# Mutating a nanobody against a BLUF domain-containing protein

Target, a BLUF domain-containing protein from Lacimicrobium: MTQQRLYQLIYISDATGPVTQTILDDIAIQAKIYNAGVQITGRLLATDKHFIQVLEGGKGEVEALMGKISEDKRHHNLRILSRGPVVGREFSQWSMGVKGYLDEQEQQDMIQILNMYGANHSYSEEQVEALYFLIQKA

Starting nanobody binder, numbered sequentially along the chain: QVQLVESGGGLVQAGGSLRLSCAASRSTTPIFIMGWYRQAPGKQRELVADINSDGKTSYADSVKGRFTIARDNAKNTAYLQMNSLKPEDTAVYYCNAVLSGPDREELWGQGTQVTVSS

Computed backbone of the complex, before any changes:
């Protein structure tokens, strides 16, 4: 019997090459088509070096999407920071909210913060919570 | 072994109220999520409401504004206040819990019948 409890997954990855707006536009188109079809919502933040994403949906659908994401050649070194059942959606307005932090002068503080998270090898629960808060507010 | 015990079900006329309780036995493992599912005859089990240890809640659209979930973390007990009951709320209501920790073990109660007569 399919459970209706929501599942959330947060990951960070390293971009294979410099992230461009063209890459982010391609991701947004693919995610909107796929995620709407399987009722996944979430947010993707990117710098020129890293992708940082939260996914919300049914467990099977999120895990299947992660299989596809892990095969995507635009990134590597994928680290799952958190996954498991959660209460309610936080990003219900988007199939995927994509936001790039690509070397704009006004974005330099956020670029530095996100690149600091991307450079870490391991993450405390407090760090994951703080990053999640940034993803929600960005 | 953590066990969930539901109470508070029964027969009520439409427009009436019931309060369900779900008590978890003592456990060394904290409970992350407590919630209620329901299953009407011939239908799939559906999530009605849930609440995490921080008090965040979610509700099925069919019950929003009528049902309220609450939790007493010290007693490991969840409550579902059901107001303005309708015949379509008739179902077996199951308590559900998700334990904290790496295994995220999910537990189910035996269910309690709620019947709403027109």
């Amino acid at each position: 019997m399919t459970q209706q409890r929501l599942y959330q997954l947060i990951y960070i990855s390293d971009a294979t090459g410099p992230v461009t707006q063209t890459i982010l536009d391609d991701i947004a188109i693919q995610a909107k088509i796929y995620n709407a079809g399987v009722q996944i919502t979430g947010r993707l933040l990117a710098t020129d070096k890293h992708f940082i994403q939260v996914l919300e949906g049914g467990k099977g659908e999120v895990e299947a999407l992660m299989g596809k994401i892990s095969e995507d050649k635009r990134h590597h070194n994928l680290r799952i920071l958190s996954r498991g059942p959660v209460v309610g959606r936080e990003f219900s307005q988007w199939s995927m909210g994509v936001k790039g932090y690509l070397d704009e002068q006004e974005q330099q503080d956020m670029i530095q913060i996100l690149n600091m998270y991307g450079a870490n090898h391991s993450y405390s629960e407090e760090q994951v919570e703080a990053l999640y808060f940034l993803i929600q507010k960005a | 072994q953590v066990q969930l015990v539901e109470s508070g079900g029964g027969l009520v006329q439409a427009g009436g109220s019931l309060r369900l309780s779900c008590a978890a036995s003592r456990s060394t493992t904290p409970i992350f999520i407590m919630g209620w599912y329901r299953q009407a005859p011939g239908k799939q089990r559906e999530l009605v409401a849930d609440i995490n240890s921080d008090g965040k809640t979610s509700y099925a659209d069919s019950v929003k504004g009528r049902f309220t979930i609450a939790r007493d973390n010290a007693k490991n007990t969840a409550y579902l206040q059901m107001n303005s009951l309708k015949p379509e709320d008739t179902a077996v209501y199951y308590c559900n819990a998700v334990l904290s920790g790496p295994d995220r073990e999910e537990l189910w109660g035996q269910g309690t019948q709620v019947t709403v007569s027109s």

All structures here are computed, so every effect on binding is a prediction rather than a measurement.

Candidate 1. The binder receives F32D in CDR1, with V98T and E106D in CDR3. Val98 rests against target Pro85, Phe32 only grazes it, and Glu106 has no steady contact. The modeled complex suggests that these mutations greatly loosen binding compared with the starting design. No reliable binding pose emerges. Making two nonpolar side chains polar beside a proline may be costly, but the three effects cannot be separated.

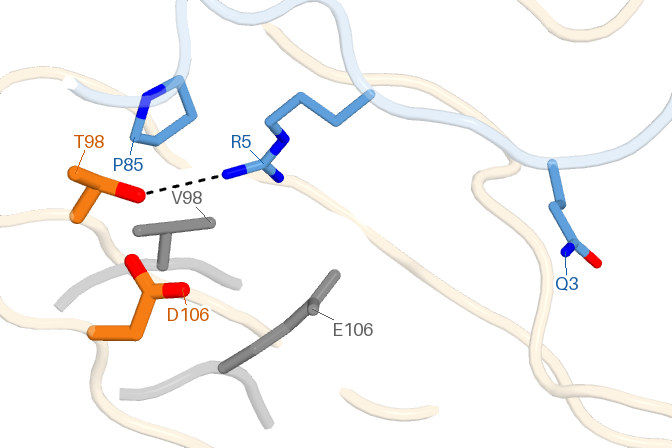
V98T and E106D near target Gln3, Arg5 and Pro85, with old side chains gray, new ones orange and target residues blue. In every panel, a dashed line is a polar contact in that particular model; the text follows the consensus of the predictions, so the two can differ.

Candidate 2. I33D changes a CDR1 isoleucine that packs against target Arg5, Pro85, Val86 and Val87. Once it is made, the predicted interaction is severely undermined relative to the starting design. The model cannot place the binder with confidence. Although aspartate could in principle pair with an arginine, this patch is largely nonpolar, and burying a charge there probably costs too much.

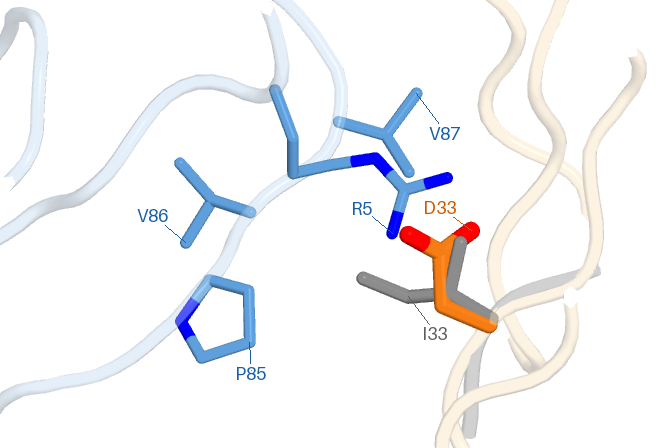
I33D laid onto the earlier design's pose, beside target Arg5, Pro85, Val86 and Val87.

Candidate 3. F32W enlarges the binder ring that grazes target Pro85. The binder bearing it is predicted to stick better than the starting design. Trp32 forms a hydrogen bond to the backbone of Pro85. Tryptophan has a ring NH that phenylalanine lacks, which likely lets it anchor this edge while staying aromatic. F32W is carried forward.

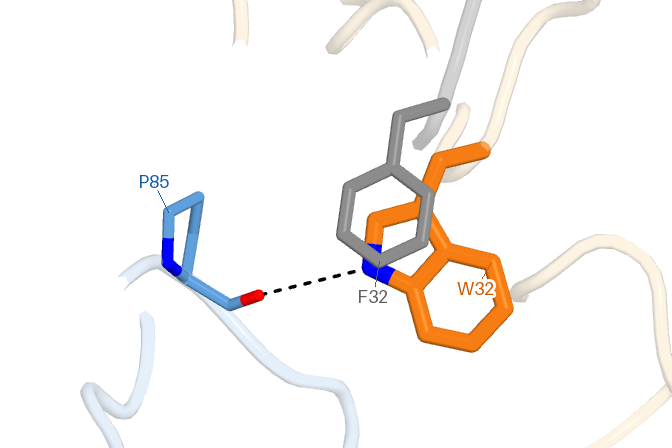
F32W beside target Pro85.

Candidate 4. K56R and S58D in CDR2 join R104D in CDR3. Lys56 hydrogen-bonds to the backbone of target Val87 and Arg89, packs on Val87 and Gly88, and forms a salt bridge with Glu90. Ser58 brushes target Val87 and Gly88, and Arg104 brushes Pro85. This variant is predicted to bind more strongly than the best design so far.

Arg56 keeps the lysine's contacts except the one with Gly88, against which Asp58 now packs. Asp104 settles onto Pro85, while binder Val98 loses its packing there. The added negative charge may suit a target surface bearing several arginines, though no single mutation can take the credit here. All three are carried forward.

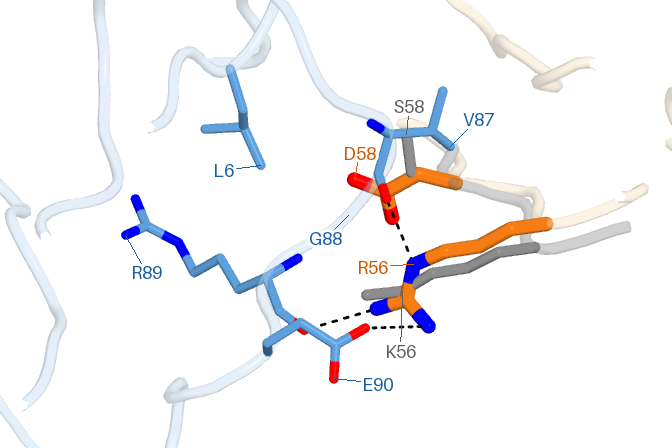
K56R and S58D beside target Val87, Gly88, Arg89 and Glu90.

Candidate 5. I33S shortens the binder side chain lying against target Arg5 and Pro85 through Val87. Modeling suggests that it loosens binding sharply compared with the best design so far. No dependable pose is found. Serine is uncharged, so this failure and that of aspartate together point to the loss of nonpolar bulk as a shared cause.

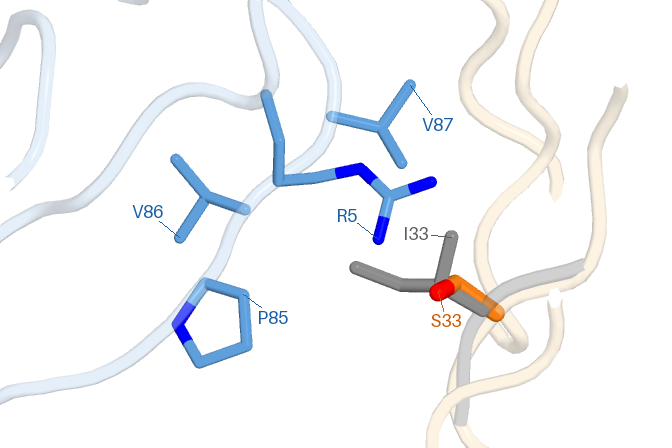
I33S laid onto the earlier design's pose, beside target Arg5, Pro85, Val86 and Val87.

Candidate 6. D50E, R56N and D58V all fall in CDR2. Asp50 forms a salt bridge with target Arg5 and packs on Val87, Arg56 holds the target loop from Val87 to Glu90, and Asp58 touches Gly88. With these mutations, the computed interaction is far weaker than in the best design so far. The binder's placement becomes uncertain. Asparagine cannot form the salt bridge with Glu90, and the longer glutamate may misalign the one with Arg5, but neither effect is isolated.

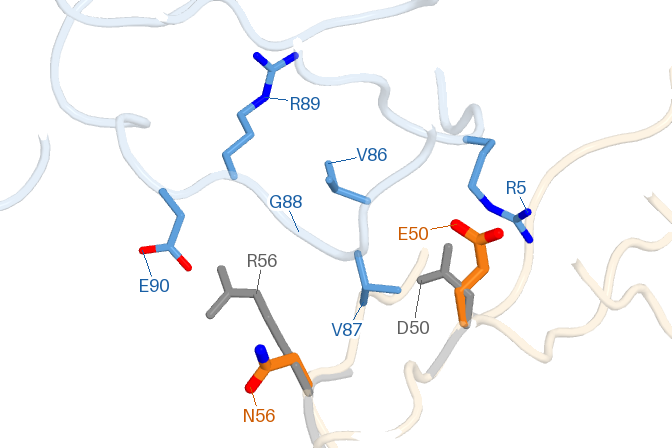
R56N and D50E laid onto the earlier design's pose, near target Arg5, Val87, Arg89 and Glu90.

Candidate 7. I33Q, R56F and T57V alter the binder's nonpolar contact around target Pro85, its link to target Glu90, and a threonine that just reaches target Val87. The resulting binder is expected to stick far worse than the best design so far. It has no trustworthy pose. A polar group enters a greasy patch while a ring replaces a charged hydrogen-bond donor, and either could be responsible.

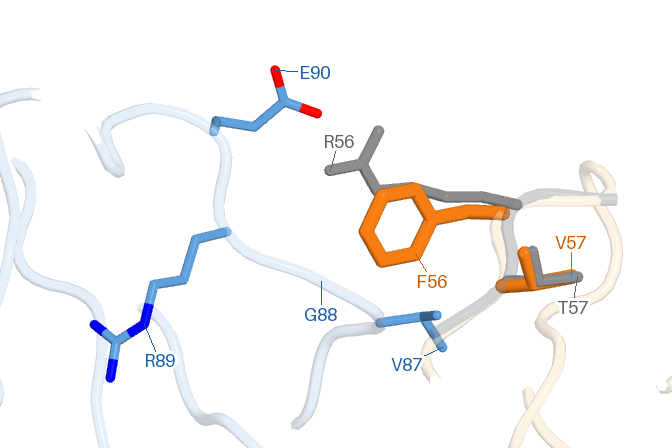
R56F and T57V laid onto the earlier design's pose, beside target Val87 through Glu90.

Candidate 8. N52T, R56K and D104R are made together. Asn52 in CDR2 packs on target Val87, Arg56 engages the same target loop, and Asp104 lies on target Pro85. This variant is predicted to bind much less strongly than the best design so far. The model settles on no convincing complex. Lys56 and Arg104 both appear in earlier designs that dock, so suspicion falls on Thr52, although the combination may matter.

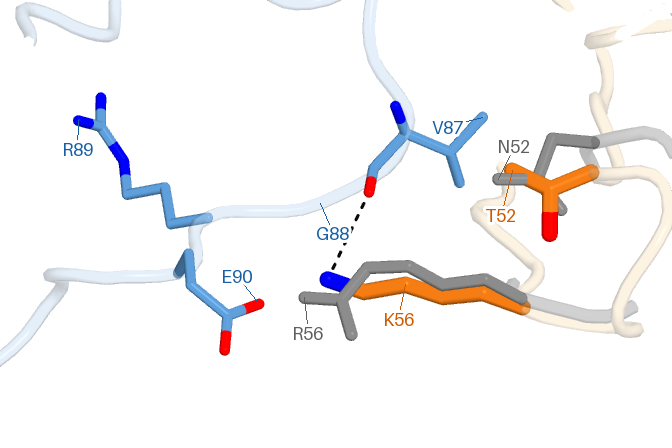
R56K and N52T beside target Val87 through Glu90.

Candidate 9. D50N, T57S and D58S change the binder's partner for target Arg5, its slight contact with target Val87, and its contact with target Gly88. The modeling indicates that they loosen binding greatly against the best design so far. No credible pose results. Asparagine keeps aspartate's shape but not its charge, so a lost salt bridge with Arg5 is a plausible, unisolated cause.

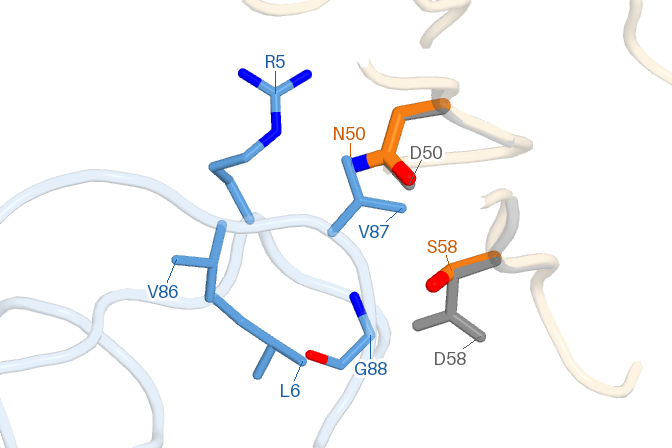
D50N and D58S laid onto the earlier design's pose, near target Arg5, Val87 and Gly88.

Candidate 10. D104R alone restores the original arginine where binder Asp104 packs on target Pro85. Once it is made, the predicted interaction is weaker than in the best design so far. Arg104 makes no lasting contact, and binder Val98 returns to Pro85 without making up the difference. Aspartate therefore seems to contribute to the gain in candidate 4, perhaps because a short acid suits the neighborhood of target Arg83, although no salt bridge appears.

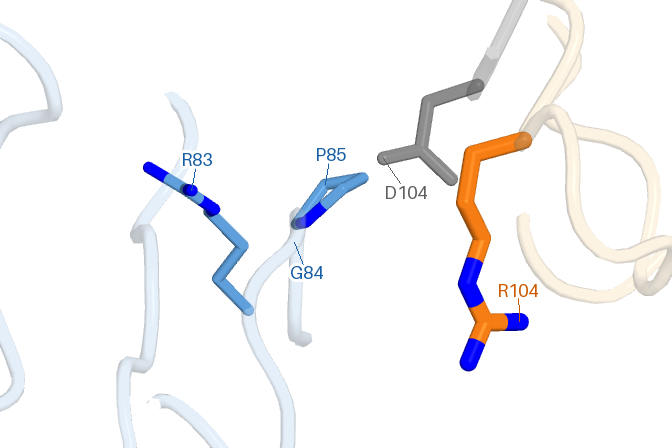
D104R near target Arg83, Gly84 and Pro85.

Candidate 11. E106Y replaces a CDR3 glutamate that only skims target Arg5. The binder bearing it is predicted to stick far worse than the best design so far. Its pose can no longer be assigned reliably. So slight a contact does not explain the loss; the charge near Arg5 or the shape of CDR3 may be involved.

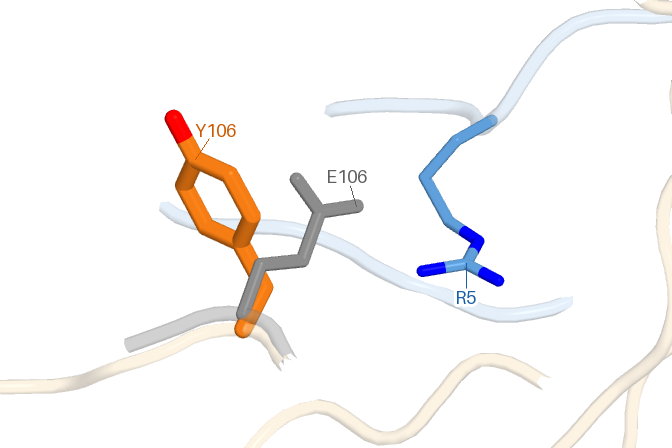
E106Y laid onto the earlier design's pose, near target Arg5.

Candidate 12. D58F puts a ring where binder Asp58 packs on target Gly88. The variant is expected to bind less strongly than the best design so far. Phe58 touches both Gly88 and target Gln3, and binder Val98 regains Pro85, but binder Ala60 loses its contact with Gln3. The ring may nudge the binder aside, or the acid may be missed. New contacts need not mean a better fit.

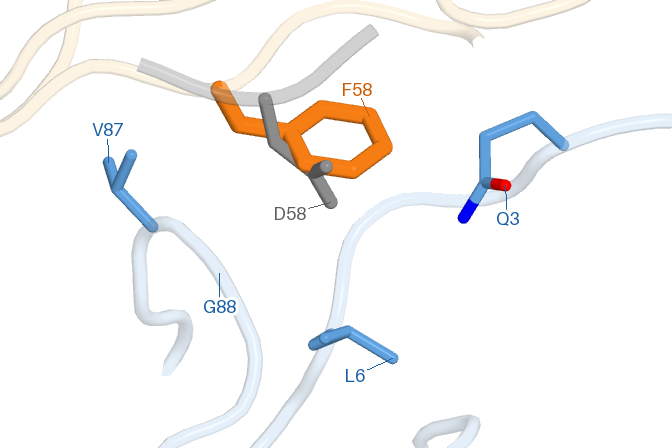
D58F near target Gln3, Leu6, Val87 and Gly88.

Candidate 13. I33L, R56S and D104R change the binder residues that cover target Arg5 and Pro85 through Val87, bridge to target Glu90, and lean on Pro85, respectively. The model suggests that they loosen binding drastically relative to the best design so far. No clear docking position remains. Serine is too short and uncharged to replace Arg56, and D104R is already unfavorable alone, so leucine's suitability stays unknown.

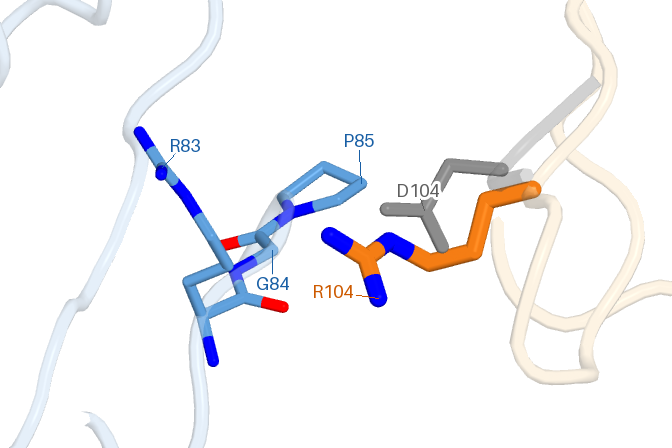
D104R laid onto the earlier design's pose, near target Arg83, Gly84 and Pro85.

Candidate 14. I33S, R56W and D58N act on the binder's packing around target Pro85, its bonds to the loop ending at target Glu90, and its contact with target Gly88. Once they are made, the modeled interaction is badly undermined compared with the best design so far. The complex is not confidently predicted. I33S does this by itself, so little can be learned about the other two.

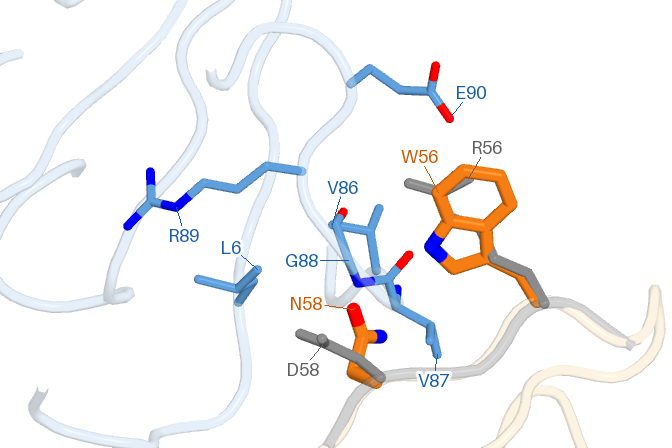
R56W and D58N laid onto the earlier design's pose, near target Val87 through Glu90.

Candidate 15. R56Y, V98P and D104Y are combined. Arg56 bonds to target Val87, Arg89 and Glu90, Val98 now only grazes target Arg5 and Pro85, and Asp104 packs on Pro85. This binder is expected to stick far worse than the best design so far. Its pose is unresolved. Tyrosine cannot supply the positive charge facing Glu90, and proline may distort CDR3, but the blame cannot be divided.

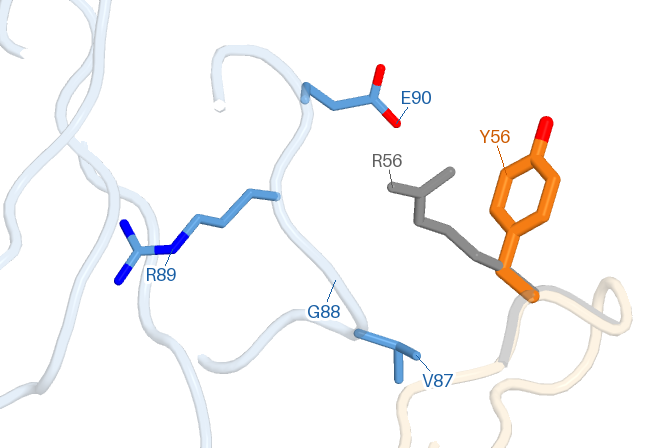
R56Y laid onto the earlier design's pose, beside target Val87 through Glu90.

Candidate 16. N52V replaces the binder asparagine resting on target Val87. The variant is predicted to bind much less strongly than the best design so far. No firm pose is obtained, even though valine looks like a natural partner for another valine. Like the threonine in candidate 8, it branches close to the backbone, which may crowd the site or disturb the CDR2 turn.

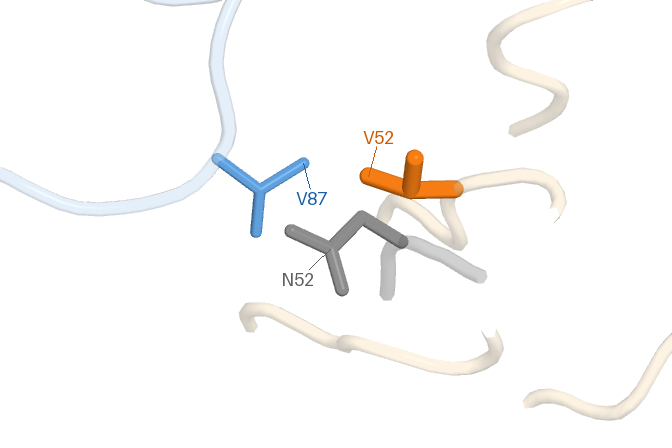
N52V beside target Val87.

The best design overall is candidate 4, carrying F32W, K56R, S58D and R104D. It has a confidently modeled interface and is predicted to bind far better than the starting nanobody.

Final sequence: QVQLVESGGGLVQAGGSLRLSCAASRSTTPIWIMGWYRQAPGKQRELVADINSDGRTDYADSVKGRFTIARDNAKNTAYLQMNSLKPEDTAVYYCNAVLSGPDDEELWGQGTQVTVSS

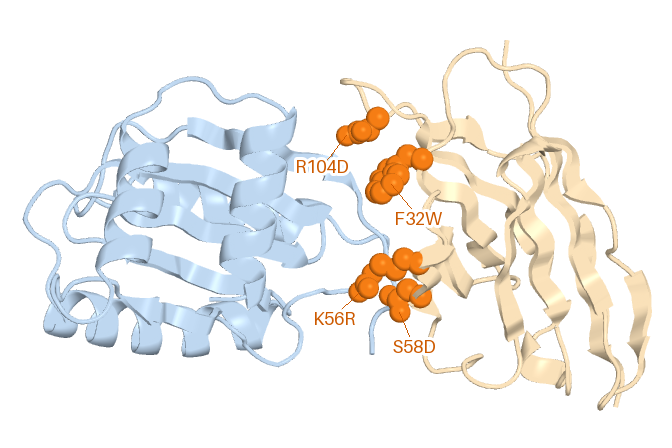
The whole final complex, with the target pale blue, the binder pale orange and side chains that differ from the start as orange spheres.

The predictions favor a binder that covers the target's Pro85 to Glu90 stretch together with Arg5. At the center, they favor nonpolar bulk at binder position 33, supplied by isoleucine, with Asn52 against target Val87. Binder Asp50 and Asn96 provide a salt bridge and a hydrogen bond to target Arg5, while Arg56 provides a long, positive side chain for the loop backbone and Glu90. Around the edge, they favor Trp32 bonding to the backbone of target Pro85, and short acids at binder positions 58 and 104. Framework Leu47 rests on target Gln3 and Gln4, and Ala60 on Gln3.

Single mutations argue against small polar or acidic residues at binder position 33, valine at 52, phenylalanine at 58, arginine at 104 and tyrosine at 106. Replacing Asp50 or removing the positive charge at 56 also looks unfavorable, though that evidence comes only from combined mutations.